# Substitutions in a nanobody against ribosomal protein uL29

The target, large ribosomal subunit protein uL29: MDIADIESRSSQELHEILVNLRKEFVNLVFQKKLAQCNNISRFSLIRKSIARILTTLNKRRREEKNA

The starting binder, a 119-residue nanobody (VHH): QVQLVESGGGLVQAGGSLRLSCAASGYTLLILEMGWYRQAPGKERELVAGIRRVDGSTYYADSVKGRFTISRDNAKNTVYLQMNSLKPEDTAVYYCAARTITQLRPGYWGQGTQVTVSS

The site on the target was mostly helical, with M1, D2 and R9 in loops. Residues are numbered sequentially along each chain, not by an antibody scheme. Every structure and outcome here was computed, and none was confirmed by experiment.

Each step altered the working design, the best one so far. At first this was the starting nanobody, which could not be placed reliably on the target.

## Step 1: L to N at position 32, M to L at 34, R to S at 53

Bearing these substitutions, the binder was predicted to bind less strongly. CDR1 traded a hydrophobic side chain for a polar one and CDR2 lost a positive charge, but neither design had a dependable pose to explain the decline.

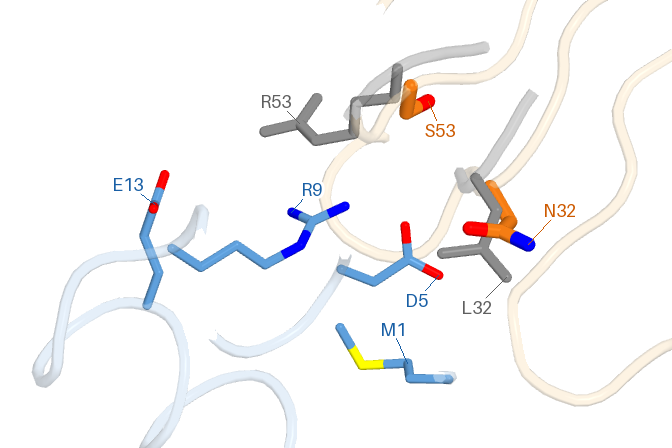
R to S at 53 and L to N at 32 with target M1, D5, R9 and E13 (old side chains gray, new ones orange, target blue). Only one of the repeated predictions is pictured each time, with dashes for its possible hydrogen bonds; the text goes by what most predictions agree on, which may be fewer bonds.

## Step 2: V to F at position 54, I to W at 101

Relative to the working design, these larger aromatic side chains in CDR2 and CDR3 weakened the predicted association. Placement stayed uncertain, so no contact accounted for the loss.

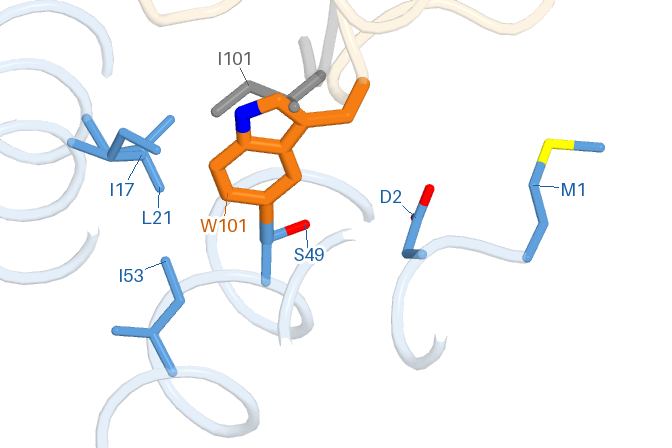
I to W at 101 with target M1, I17 and L21.

## Step 3: L to I at position 32

Checked in silico, this CDR1 substitution looked like a wash. It shifted a branch in the side chain while keeping its size and hydrophobicity, and the pose remained unresolved.

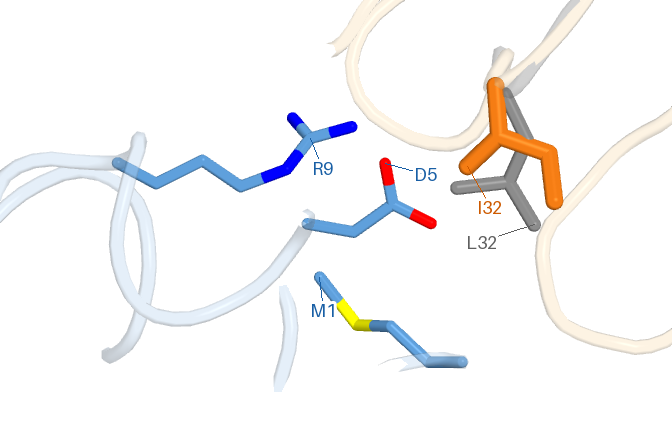
L to I at 32 with target M1, D5 and R9.

## Step 4: E to S at position 33, L to R at 104

On evaluation, this binder was expected to bind about as strongly as the working design. Removing a negative charge from CDR1 and adding a positive one to CDR3 did not settle its placement.

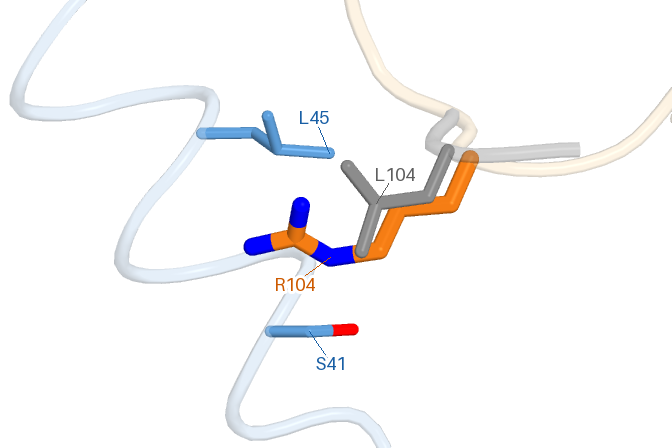
L to R at 104 with target S41 and L45.

## Step 5: L to I at position 30

With this CDR1 substitution, predicted affinity was roughly maintained. The new I30 only grazed target N20 and was not kept.

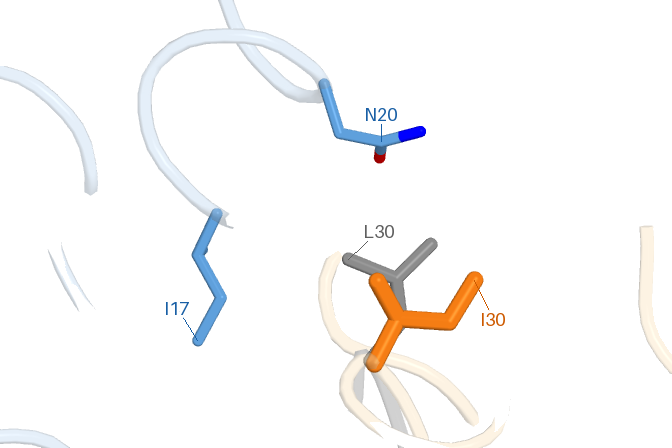
L to I at 30 with target I17 and N20.

## Step 6: D to G at position 55, Q to S at 103

Bearing these smaller residues in CDR2 and CDR3, the binder had essentially unchanged predicted strength. No reliable pose emerged, and the starting sequence remained the working design.

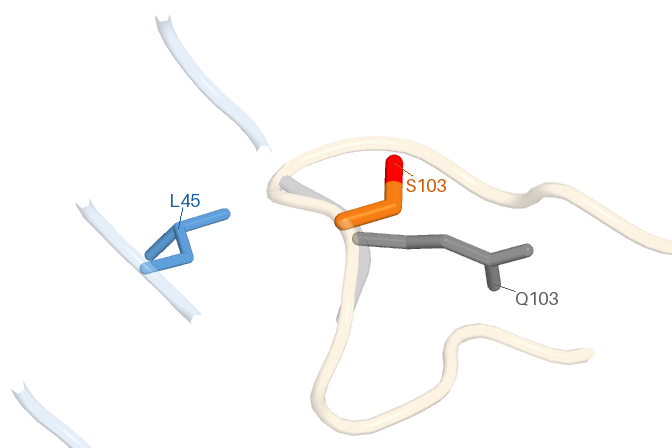
Q to S at 103 with target L45.

## Step 7: V to A at position 54, L to R at 104

Relative to the working design, this pair strengthened the predicted association and was carried forward. A defined pose appeared. In CDR2, A54 rested against target A4 and D5, while R104 in CDR3 hydrogen-bonded to target S41 and lay against L45.

Arginine can serve both roles, having a polar tip on a long hydrocarbon stem. However, it had brought no gain alongside S33 in step 4, and neither substitution was tested alone.

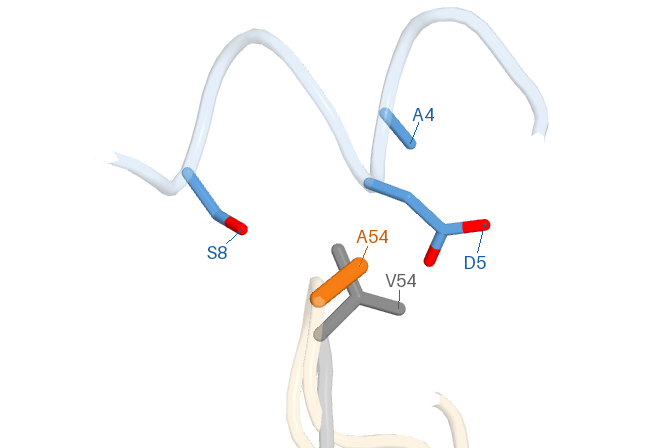
V to A at 54 with target A4, D5 and S8.

## Step 8: Y to S at position 27

Checked in silico, this CDR1 substitution looked like an upgrade and was kept. Y27 had hydrogen-bonded to the backbone of target E16 and I17 and leaned on N20, whereas S27 merely brushed N20. Lost contacts did not explain the gain, though the bulky ring may have been awkward to accommodate beside the helix.

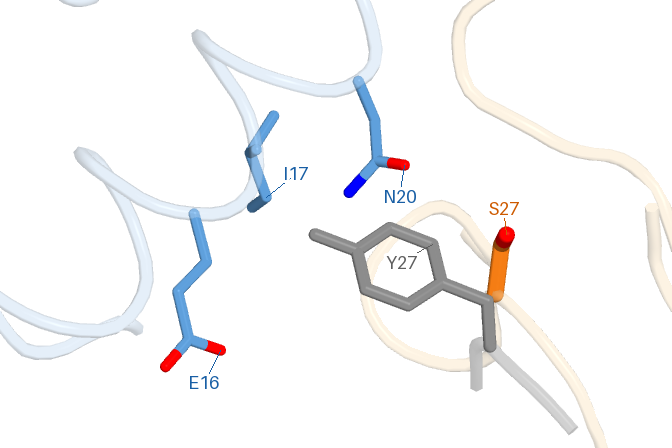
Y to S at 27 with target E16, I17 and N20.

## Step 9: I to R at position 101, T to D at 102

On evaluation, this binder was predicted to bind far more weakly, and it lost its defined pose. In CDR3, I101 had nestled against target M1, I17 and L21, and T102 against target I46. Burying charges on such hydrophobic surfaces strips them of water without compensation, a likely cause, although either substitution could have dominated.

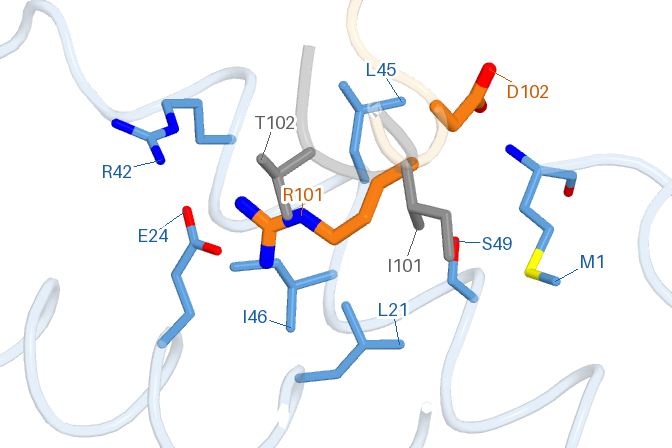
I to R at 101 and T to D at 102, laid onto the earlier pose, with target M1, L21 and I46.

## Step 10: D to G at position 55, S to R at 57

Computed affinity stayed about level, so this CDR2 pair was set aside. Neither position held a lasting target contact before or after. Elsewhere, binder R52 gained salt bridges to target D2 and D5, and binder T102 a backbone hydrogen bond to target R42. Additional bonds thus did not guarantee a better outcome.

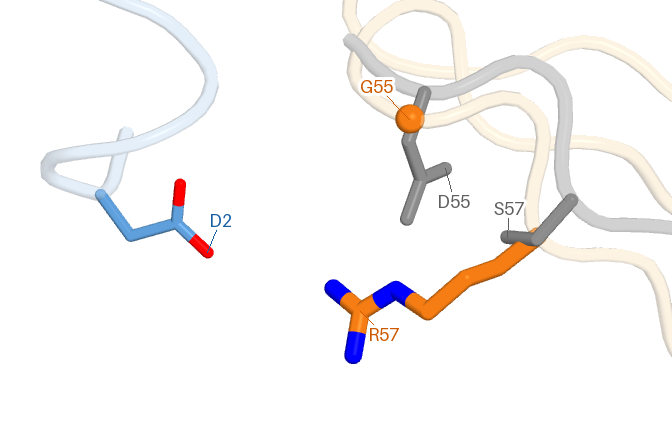
S to R at 57 and D to G at 55 with target D2.

## Step 11: S to N at position 27, I to T at 101

Bearing these substitutions, the binder was predicted to bind more strongly and became the working design. N27, like serine, only skimmed target N20. The smaller T101 kept target M1 and I17 but lost L21, and binder L30 left target I17.

Meanwhile, binder T102 gained backbone and side-chain hydrogen bonds to target R42, and binder R104 bonded to the backbone of target S41. CDR3 may have settled differently, trading packing for polar contacts.

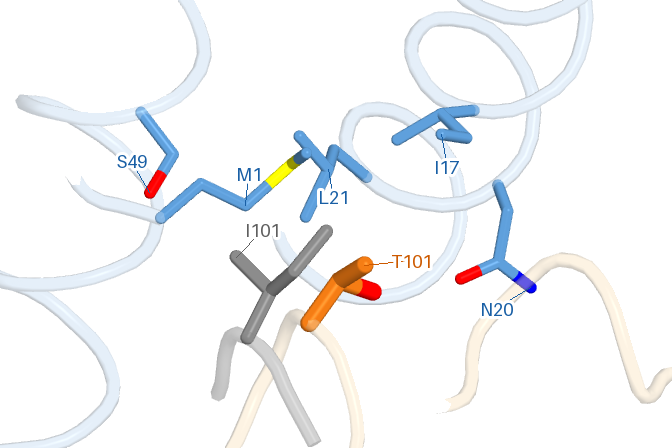
I to T at 101 with target M1, I17 and L21.

## Step 12: A to V at position 54, T to I at 101

Relative to the working design, restoring these starting residues weakened the modelled association. V54 touched target D5 as well as A4, I101 regained target L21, and binder L30 returned to target I17. Binder R104, however, lost its bond to the backbone of target S41. The added bulk perhaps shifted the loops, but neither substitution could be singled out.

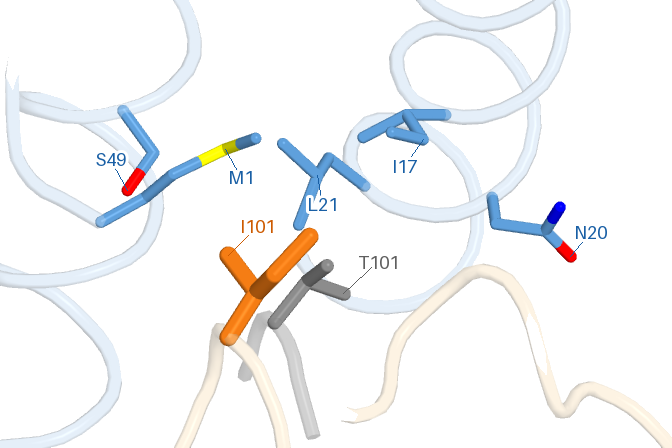
T to I at 101 with target M1, I17 and L21.

## Step 13: R to V at position 53, R to D at 104

Checked in silico, this pair looked like a severe downgrade, leaving no trustworthy pose. R53 had formed a salt bridge with target E13 and lain against target R9 despite their like charges. R104 had engaged target S41 and L45. Valine cannot form a salt bridge, and aspartate lacks arginine's reach and hydrogen-bond donors, so either loss could have mattered.

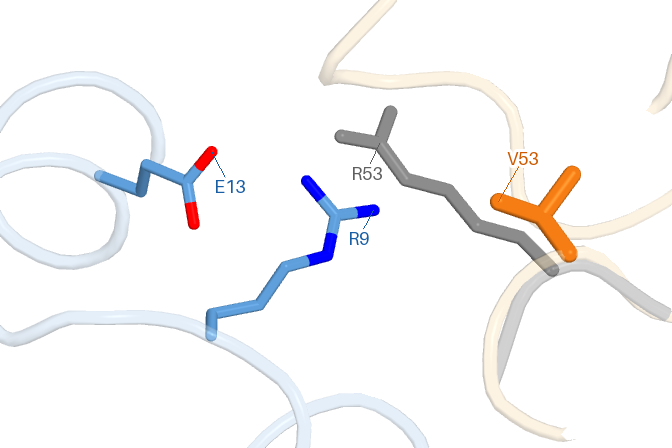
R to V at 53, laid onto the earlier pose, with target R9 and E13.

## Step 14: N to S at position 27, S to R at 57, T to S at 102

On evaluation, this binder was expected to bind more weakly than the working design. Position 27 lost its faint touch on target N20, and R57 found no steady partner. S102 kept target I46 and hydrogen-bonded to E24, which threonine had only pressed against, but gave up the bonds to target R42.

Binder L30 regained target I17, while binder R104 lost its bond to the target S41 backbone and approached target K48, a possible source of repulsion.

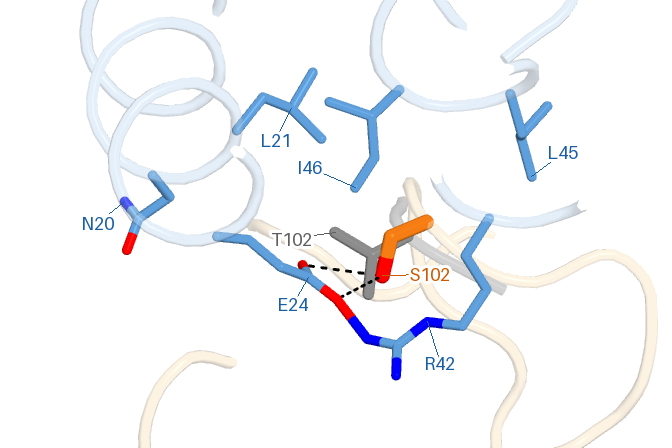
T to S at 102 with target E24, R42 and I46.

## Step 15: S to R at position 57, T to I at 101, T to S at 102

Predicted affinity improved, and all three substitutions were kept. I101 lay against target M1 and L21, where threonine had met M1 and I17. S102 again exchanged bonds to target R42 for one to E24, and R57 still made no steady contact. Binder L30 gained target I17 and binder A54 gained target D5, while R104 lost target L45 and the S41 backbone.

This variant differed from step 14 only in having N27 and I101, suggesting that the value of R57 and S102 depended on the residues accompanying them.

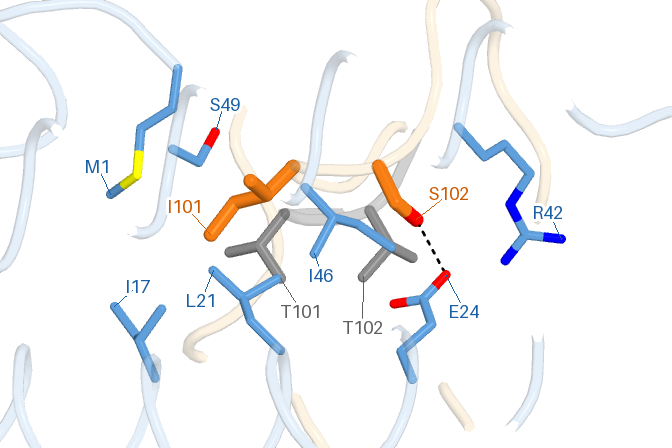
T to S at 102 and T to I at 101 with target M1, L21, E24 and I46.

## Step 16: L to W at position 32, S to R at 102

Bearing these substitutions, the binder was predicted to bind far less strongly and could no longer be placed reliably. L32 had fitted against target M1 and D5, and S102 against target E24 and I46. One or both replacements were probably too large, even though arginine might have paired with E24.

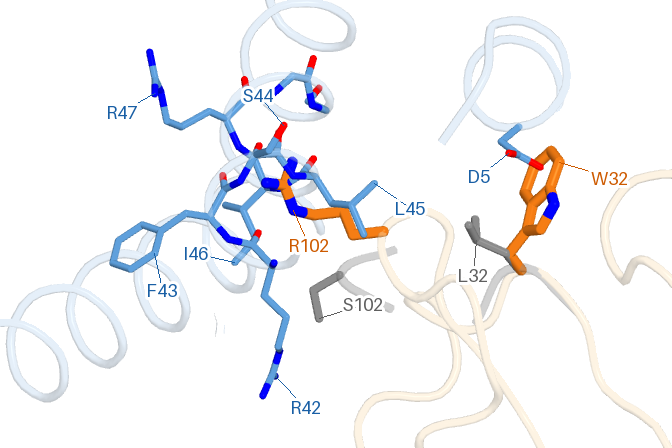
S to R at 102 and L to W at 32, laid onto the earlier pose, with target D5, R42, L45 and I46.

## The resulting design

The best design came from step 15: QVQLVESGGGLVQAGGSLRLSCAASGNTLLILEMGWYRQAPGKERELVAGIRRADGRTYYADSVKGRFTISRDNAKNTVYLQMNSLKPEDTAVYYCAARTISQRRPGYWGQGTQVTVSS

It differed from the start by N27, A54, R57, S102 and R104. It was predicted to bind far better, with moderate confidence in the modelled interface.

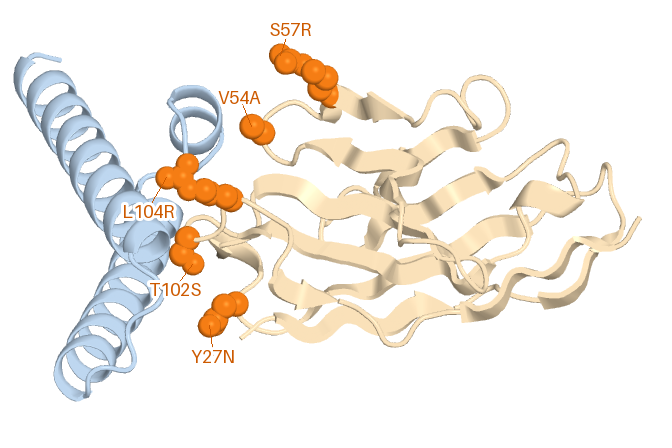
The final complex, with the target pale blue, the binder pale orange and side chains differing from the start as orange spheres.

## What this target wanted from a binder

The predictions favored aliphatic side chains over target M1, I17 and L21, supplied by binder L29, L30, L32 and I101, although threonine also served at 101 in one combination. Polar contacts surrounded this patch. Binder R52 paired with target D2 and D5, and the backbones of binder L29 and I31 hydrogen-bonded to target R9, against which binder R53 rested.

The favored designs had a small alanine at 54, serine or asparagine rather than tyrosine at 27, and a small hydroxyl-bearing residue at 102, beside target E24 and I46. They also kept R104, though its contacts varied.

The changes most strongly disfavored in the predictions came in pairs: charges at 101 and 102, bulky residues at 32 and 102, and loss of the arginines at 53 and 104.